Interviewer: What is the target, and where does the binder sit?

Designer: It is maleylpyruvate isomerase from Micrococcales. The binder, a nanobody, is modelled against a mostly helical, alanine-rich surface. All the structures and binding outcomes we discuss are computed predictions, not measurements.

Interviewer: The target sequence is: MAASSHLADNLALLEVETAALLRTASTLDEVSVREGSLCEGWSRAHVLSHLARNADALGNLVHWAVTGEPTPMYASPEARDADIEDGARRPLSAILADLEASAARFAAAAPALAGGPEAAEVEMRGGVRVSGGSLPTLRLREVVFHHVDLHAGYGFADADAGFVRRSVDHAVGRLHAPDLSLTLRSREGGEWTVGGGGQEVTGTDAALLTWLARGVDLGLSSDRPVPAPPPWG

The starting nanobody is: QWQLVESGGGLVQAGGSLRLSCTASGFTISDSNLGWYRQTAGNEREWVAFITPPGTTLYADSVKGRFTISRDNAKNTVYLQMNSLKPEDTAVYYCAAFDLSSFKLSWGQGTPVTVSS

Co-folded model of the target and the binder:
Amino acid sequence: MAASSHLADNLALLEVETAALLRTASTLDEVSVREGSLCEGWSRAHVLSHLARNADALGNLVHWAVTGEPTPMYASPEARDADIEDGARRPLSAILADLEASAARFAAAAPALAGGPEAAEVEMRGGVRVSGGSLPTLRLREVVFHHVDLHAGYGFADADAGFVRRSVDHAVGRLHAPDLSLTLRSREGGEWTVGGGGQEVTGTDAALLTWLARGVDLGLSSDRPVPAPPPWG
Amino acid sequence: QWQLVESGGGLVQAGGSLRLSCTASGFTISDSNLGWYRQTAGNEREWVAFITPPGTTLYADSVKGRFTISRDNAKNTVYLQMNSLKPEDTAVYYCAAFDLSSFKLSWGQGTPVTVSS
């Protein structure tokens, strides 16, 4: 079911987080853009080129939700991979122009989701069914998480606090880590039980999210060593 | 050649009202998603309001209850009625039209609005 009450809020937040991404990307140069990102096997240029292709791919799903005409994210997995590789080879100025233009196209398309299209069912790559109303949240997650992956000074502590909290909720809810049995507590007042609970691990919402989603310990506290992180997600 | 031309901006005192207009030429707006954006000096452009072809409207929280977007397809024009204006509404206001079939996004040149305290 679509969450119709959140469309305007998510579009406003996407605008803020997209602006932050563009500011970070503008600090790069031709040398630094070719350096590795936190995504294994991807340079920063790959991450930025993926984000541009992702904007248009999710825009296809907006078109599908609005019109009912099946419009897949990508022509094929091979086409997706090739487009990202080709995009990453371009000069930085072309990568940045594409990133900005593609983000603007998604943002201009997404308001059409209001009303009936929010409940429409569309298919992501790999056959996963999602509602039209979830598409702005899916884009927002791409923008914020891959902004962190740029490894260029932005972390989850710089993201919108409400989005970070909701992202912890989401990460715990989808966690498949049978070896973990923890109580997570955030300084901001959140509490989550993983597995059967037990060992208490504390940090900020952002530090918990960084550990859950990216496997990095940014100062988590416990009375015992913090366990190995869950699979990167 | 597709064009959007804004008008109706100007200087107004806080608490006052303005009505912005944006007229399209070279295409009809009846099938377009239409929007108003605004930009303050040194900041990125932000969305303000959208109206879809069937007439569904969407507003940024900062303007909800004060601004009303509407469309007149016969005049090929989109409007933004701005009431209870505040100094923070000071910006250049842009209209935009988005064709869902071609994914073409078109912008106007902008109309400045200044709200004095």
């Amino acid at each position: 079911m679509a969450a119709s009450s959140h469309l305007a809020d998510n579009l406003a937040l996407l605008e803020v987080e997209t602006a932050a991404l563009l500011r970070t990307a503008s600090t790069l140069d031709e040398v630094s853009v070719r350096e590795g990102s936190l995504c294994e096997g991807w340079s920063r240029a790959h991450v930025l080129s993926h984000l541009a292709r992702n904007a248009d791919a999710l825009g296809n799903l907006v078109h599908w939700a609005v019109t009912g005409e099946p419009t897949p994210m990508y022509a094929s997995p091979e086409a997706r991979d090739a487009d990202i590789e080709d995009g990453a080879r371009r000069p930085l100025s072309a990568i940045l122009a594409d990133l900005e233009a593609s983000a603007a196209r998604f943002a201009a398309a997404a308001p059409a989701l209001a009303g009936g299209p929010e409940a429409a069912e569309v298919e992501m790559r790999g056959g996963v069914r999602v509602s039209g109303g979830s598409l702005p949240t899916l884009r927002l997650r791409e923008v914020v998480f891959h902004h962190v992956d740029l490894h260029a000074g932005y972390g989850f502590a710089d993201a919108d606090a409400g989005f970070v909290r909701r992202s912890v909720d989401h990460a715990v809810g989808r966690l498949h880590a049978p070896d973990l049995s923890l109580t997570l507590r955030s300084r901001e007042g959140g509490e989550w039980t993983v597995g059967g609970g037990g060992q208490e691990v504390t940090g900020t919402d952002a530090a918990l999210l960084t550990w859950l989603a990216r496997g990095v310990d940014l100062g988590l506290s416990s009375d015992r060593p913090v366990p190995a992180p869950p699979p990167w997600g | 050649q597709w064009q959007l031309v804004e008008s109706g901006g100007g200087l107004v005192q806080a608490g006052g009202s303005l009505r912005l207009s944006c007229t399209a030429s070279g295409f009809t707006i009846s099938d377009s998603n239409l929007g108003w954006y605004r930009q303050t000096a040194g900041n990125e452009r932000e969305w303000v309001a959208f109206i879809t072809p069937p007439g569904t409207t969407l507003y940024a929280d900062s303007v909800k209850g004060r601004f009303t977007i509407s469309r007149d397809n016969a005049k090929n024009t989109v409007y933004l009625q701005m009431n209870s204006l505040k100094p923070e509404d000071t910006a250049v206001y842009y209209c935009a039209a988005f064709d869902l079939s071609s994914f073409k996004l078109s912008w106007g040149q902008g109309t400045p609005v200044t709200v004095s305290s």

Numbering runs sequentially along each chain, without an antibody scheme, and each round is compared with the baseline, the best design so far. What does changing the binder's phenylalanine 50 to asparagine do in CDR2?

Designer: It is predicted to be damaging. Phe50 rests against the target's Pro111, and with asparagine the binder has no reliable placement. A small polar amide probably cannot replace an aromatic face against the proline ring.

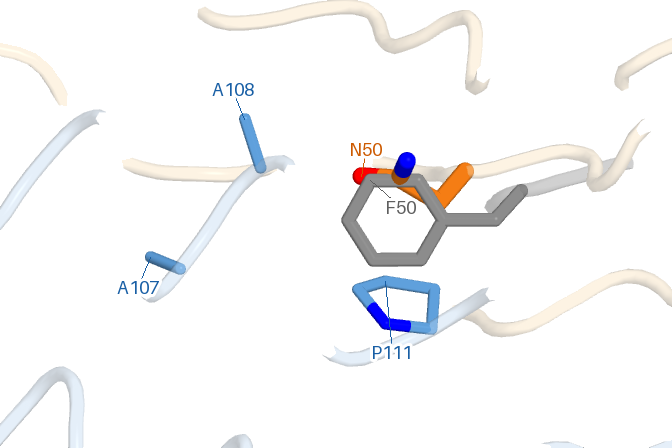
Phenylalanine 50 to asparagine, with the old side chain gray, the new one orange, and target residues Ala107, Ala108 and Pro111 blue. Throughout, dashed lines are the polar contacts of just the one model drawn; some don't hold up in repeat predictions, and the text doesn't count them.

Interviewer: And asparagine 33 to tyrosine, in CDR1?

Designer: The calculation disfavors it. Asn33 hydrogen-bonds to the backbone of target Ala108, whereas the tyrosine variant yields no dependable complex. The ring may be too large so close to the helix.

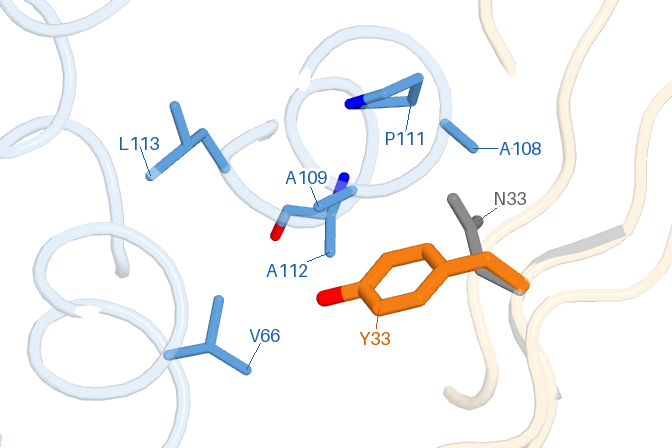
Asparagine 33 to tyrosine, overlaid on the earlier pose near target Ala108, Ala109 and Ala112.

Interviewer: What about phenylalanine 103 to tyrosine, in CDR3?

Designer: That is predicted to be highly advantageous, and it becomes the baseline. Phe103 lies against target Gly59 and His63. Tyr103 keeps Gly59, packs against target Asp56 and Arg105, and hydrogen-bonds to Asp56. The added hydroxyl plausibly gives the carboxylate a partner while the ring still covers the surface glycine leaves open.

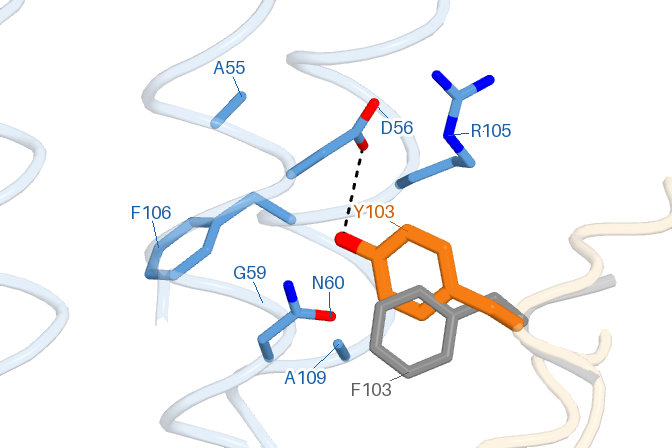
Phenylalanine 103 to tyrosine, beside target Asp56, Gly59 and Arg105.

Interviewer: How do threonine 52 to glutamine, leucine 100 to tyrosine and tyrosine 103 to phenylalanine fare together?

Designer: They are disfavored, and the binder sits differently. In the baseline, CDR2's Thr52 touches target Pro111, and CDR3's Leu100 touches target His63 and Val66. Now Gln52 hydrogen-bonds to target Glu30, Tyr100 meets target Ser26, and Phe103 meets target Leu22, Ser26 and Glu100. Losing the hydroxyl at 103 may contribute, but this round cannot separate the substitutions.

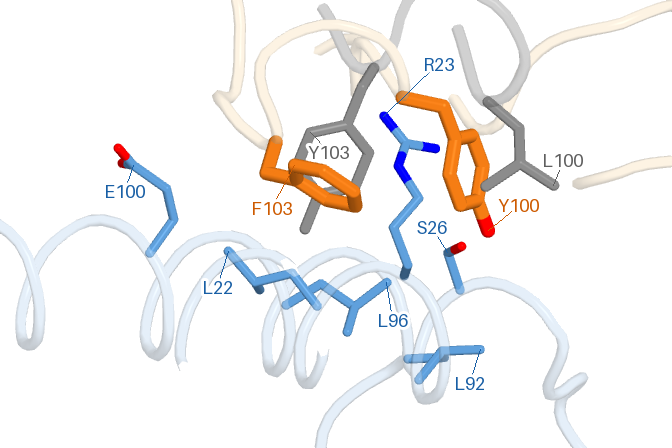
Tyrosine 103 to phenylalanine and leucine 100 to tyrosine, with the old binder overlaid on the new pose near target Leu22, Ser26 and Glu100.

Interviewer: Back in CDR1, what about serine 32 to asparagine?

Designer: It is predicted to be severely damaging. Ser32 has no consistent contact with the target, yet the variant cannot be placed with confidence. The contacts do not explain this result.

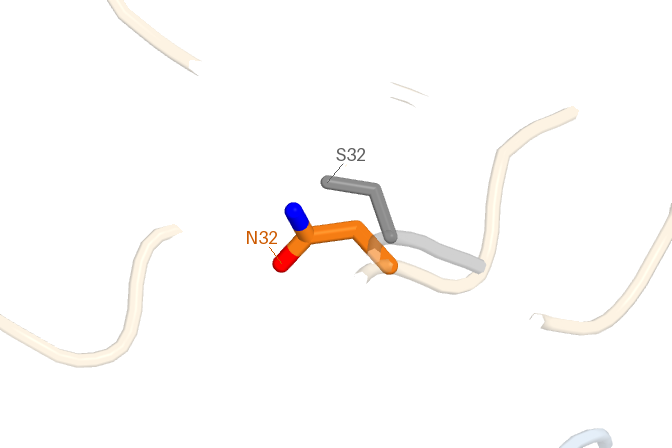
Serine 32 to asparagine, overlaid on the earlier pose, with no target residue close enough to draw.

Interviewer: And tyrosine 103 to arginine?

Designer: The calculation disfavors it. The binder adopts another pose, where Arg103 touches target Ala12 instead of Asp56, Gly59 and Arg105. Arginine might seem a natural partner for the aspartate, but it lacks the aromatic ring and may be repelled by the target's Arg105.

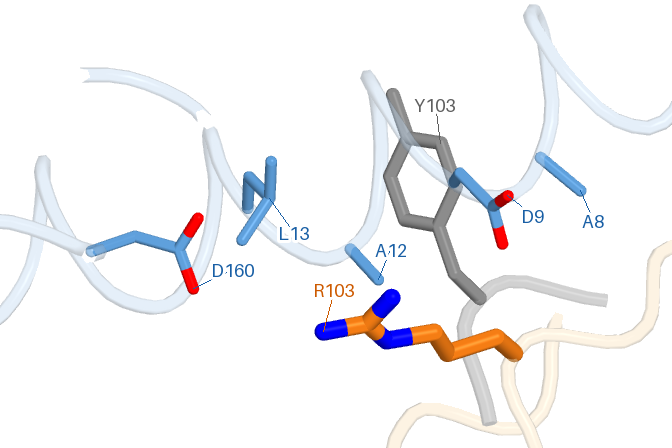
Tyrosine 103 to arginine, with the old binder overlaid on the new pose near target Ala8, Asp9 and Ala12.

Interviewer: What does threonine 52 to phenylalanine do?

Designer: It is strongly disfavored. Thr52 sits against target Pro111, and no convincing pose emerges with phenylalanine. Since the binder's Phe50 already lies on that proline, there may be no room for another ring.

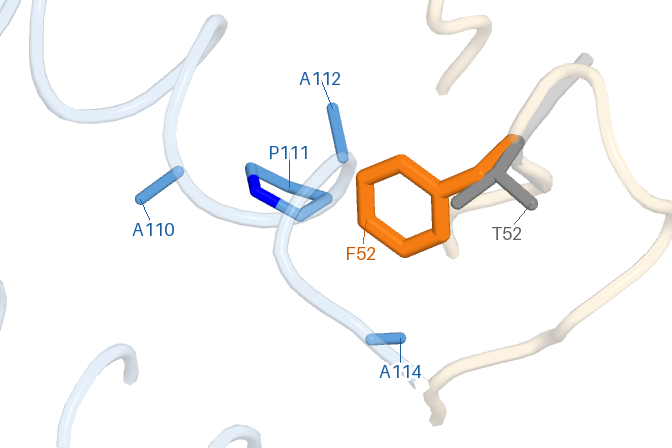
Threonine 52 to phenylalanine, overlaid on the earlier pose near target Pro111, Ala112 and Ala114.

Interviewer: Further along CDR2, how does threonine 56 to isoleucine fare?

Designer: It is predicted to be advantageous and is carried forward. Thr56 touches Ala114 in a target loop, and Ile56 keeps that contact while also reaching target Ala3. Isoleucine retains threonine's branching at the beta carbon but replaces the hydroxyl with hydrocarbon, which probably suits these alanine methyl groups.

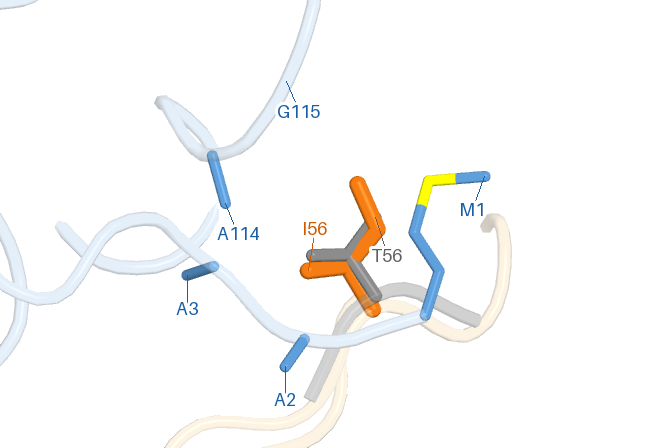
Threonine 56 to isoleucine, beside target Ala3, Ala114 and Gly115.

Interviewer: And from there, isoleucine 56 to leucine?

Designer: The calculation strongly disfavors it. Leu56 still touches target Ala114 but loses Ala3. These side chains are isomers, so the position of the branch seems to matter, although that small change in contacts hardly explains so large a drop.

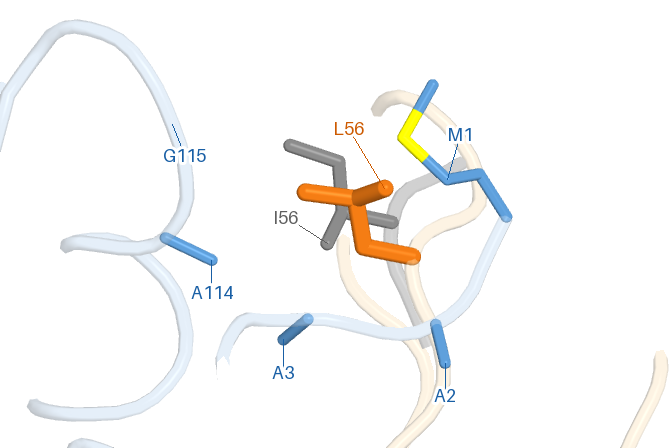
Isoleucine 56 to leucine, beside target Ala3, Ala114 and Gly115.

Interviewer: What about phenylalanine 50 to tryptophan?

Designer: It is predicted to be very damaging. Phenylalanine's packing on target Pro111 gives way to an uncertain placement of the whole binder. With asparagine also disfavored, I infer that this spot needs a nonpolar face of about phenylalanine's size.

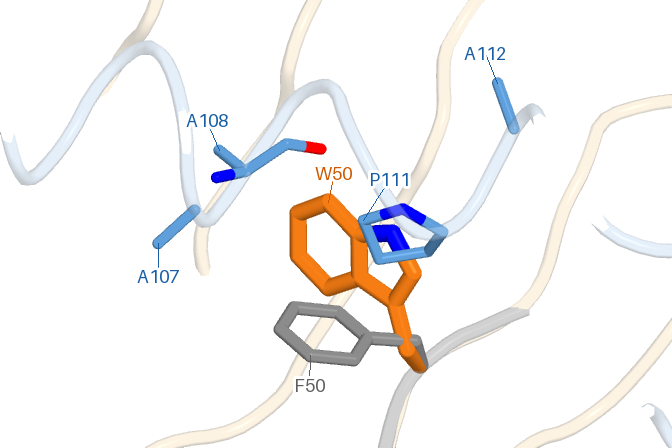
Phenylalanine 50 to tryptophan, overlaid on the earlier pose near target Ala108, Pro111 and Ala112.

Interviewer: Suppose phenylalanine 50 to tryptophan comes with phenylalanine 98 to leucine and leucine 105 to histidine?

Designer: That round is heavily disfavored, with no trustworthy pose. In the baseline's CDR3, Phe98 covers target Arg105, Ala108 and Ala109, while Leu105 covers target Ala104, Arg105 and Ala108. Shrinking one and making the other polar could weaken that packing. However, Trp50 is very damaging alone, so we cannot judge the other two.

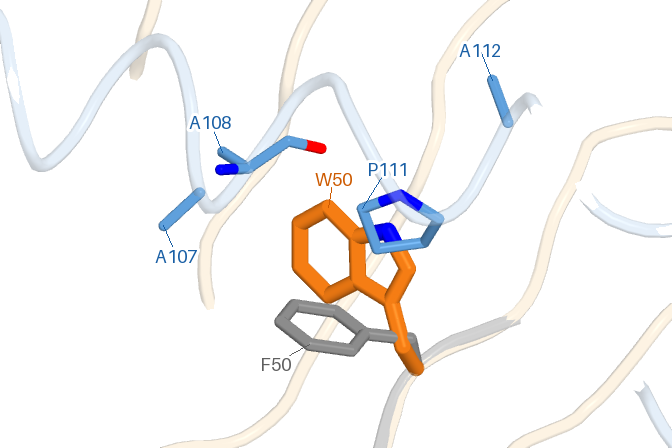
Phenylalanine 50 to tryptophan in the combined variant, overlaid on the earlier pose near target Ala107, Ala108 and Pro111.

Interviewer: How about asparagine 33 to isoleucine, leucine 58 to isoleucine and lysine 104 to arginine?

Designer: The calculation favors the set, and all three enter the baseline. Asn33's hydrogen bonds to the backbone of target Ala108 and Ala109 disappear, while Ile33 keeps a contact with Ala112 and adds Pro111. In CDR2, Ile58 retains leucine's contacts with target Leu7, Ala8 and Pro111 but drops Ala3. Neither lysine nor arginine at CDR3 position 104 steadily touches the target. Elsewhere, the binder's framework Trp47 gains packing against target Leu11. A closer nonpolar fit is a reasonable explanation, but no single substitution can take the credit.

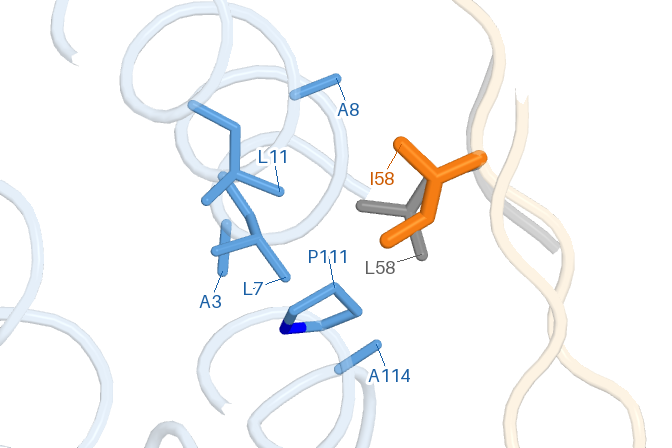
Leucine 58 to isoleucine, beside target Leu7, Ala8, Leu11 and Pro111.

Interviewer: What happens with phenylalanine 50 to isoleucine, isoleucine 56 to lysine and tyrosine 103 to aspartate?

Designer: Together they are predicted to be severely damaging. The original residues pack against target Pro111, Ala114 and the Asp56 patch, respectively, and the variant has no well-defined pose. It removes two rings, brings a charge to an alanine contact and would put an acid near Asp56. Any of these could contribute.

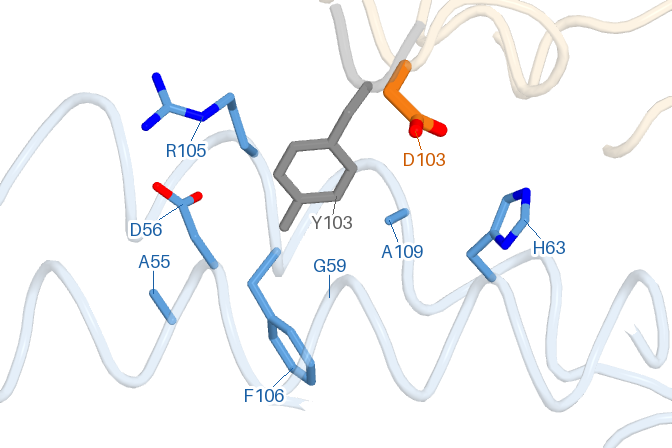
Tyrosine 103 to aspartate, overlaid on the earlier pose near target Asp56, Gly59 and Arg105.

Interviewer: And isoleucine 56 to proline?

Designer: It is disfavored. Both residues touch target Ala114, so the contacts offer no explanation. Proline's constrained backbone may suit this part of CDR2 less well.

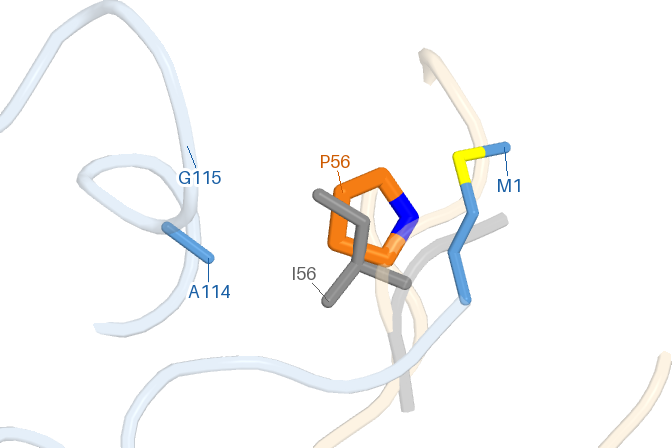
Isoleucine 56 to proline, beside target Met1, Ala114 and Gly115.

Interviewer: What of isoleucine 56 to aspartate, isoleucine 58 to histidine and phenylalanine 98 to leucine?

Designer: The calculation strongly disfavors them and cannot place the binder reliably. In the baseline, Ile56 meets target Ala114, Ile58 meets target Leu7, Ala8 and Pro111, and Phe98 lies along the helix around target Ala108. Burying polar groups against those nonpolar partners is probably costly, and leucine may cover the helix less well, but the effects are not isolated.

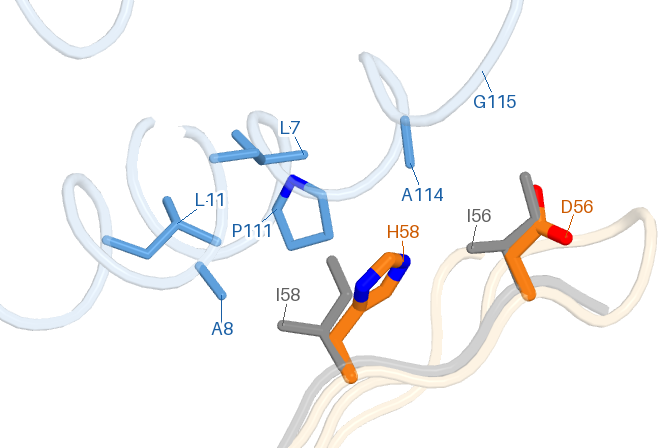
Isoleucine 58 to histidine and isoleucine 56 to aspartate, overlaid on the earlier pose near target Leu7, Ala8, Pro111 and Ala114.

Interviewer: Which design ranks highest overall?

Designer: The one carrying Ile33, Ile56, Ile58, Tyr103 and Arg104. It is strongly favored over the start, and its interface is predicted with confidence. Its sequence is: QWQLVESGGGLVQAGGSLRLSCTASGFTISDSILGWYRQTAGNEREWVAFITPPGITIYADSVKGRFTISRDNAKNTVYLQMNSLKPEDTAVYYCAAFDLSSYRLSWGQGTPVTVSS

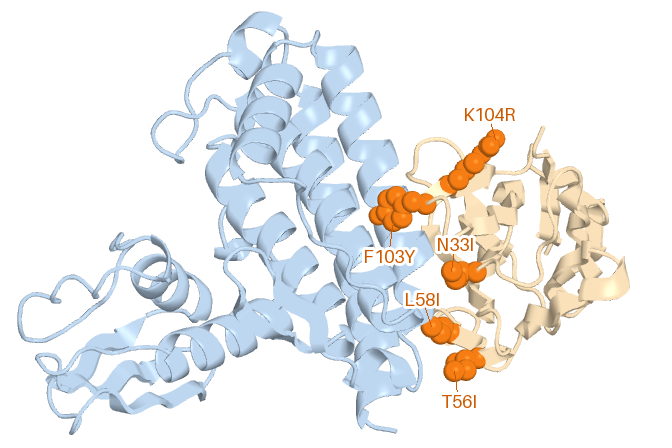
The whole final complex, with the target pale blue, the binder pale orange and the side chains that differ from the start as orange spheres.

Interviewer: So what does this target want from a binder?

Designer: The predictions favor closely fitted nonpolar side chains around the target's Pro111, Ala112 and Ala114: phenylalanine at binder position 50, isoleucine at 56 and, as part of a combined change, isoleucines at 33 and 58. At 103 they favor tyrosine against target Asp56, Gly59 and Arg105, although the final model retains only the packing, without the hydrogen bond.

The binder's Phe98, Leu100 and Leu105 extend the nonpolar cover over the helices. From its framework, Trp47 packs against target Leu11, Ala12 and Glu15, and Glu44 forms a salt bridge with target Arg23. None of these is varied alone, so their importance is inferred from contacts.

The predictions argue against large rings at 33 and 52, asparagine or tryptophan at 50, leucine or proline at 56, arginine at 103, and combinations that put charges on the nonpolar patch. They also favor keeping Ser32, despite its lack of steady contact. On this alanine-rich surface, a side chain's shape appears to matter as much as its hydrophobicity.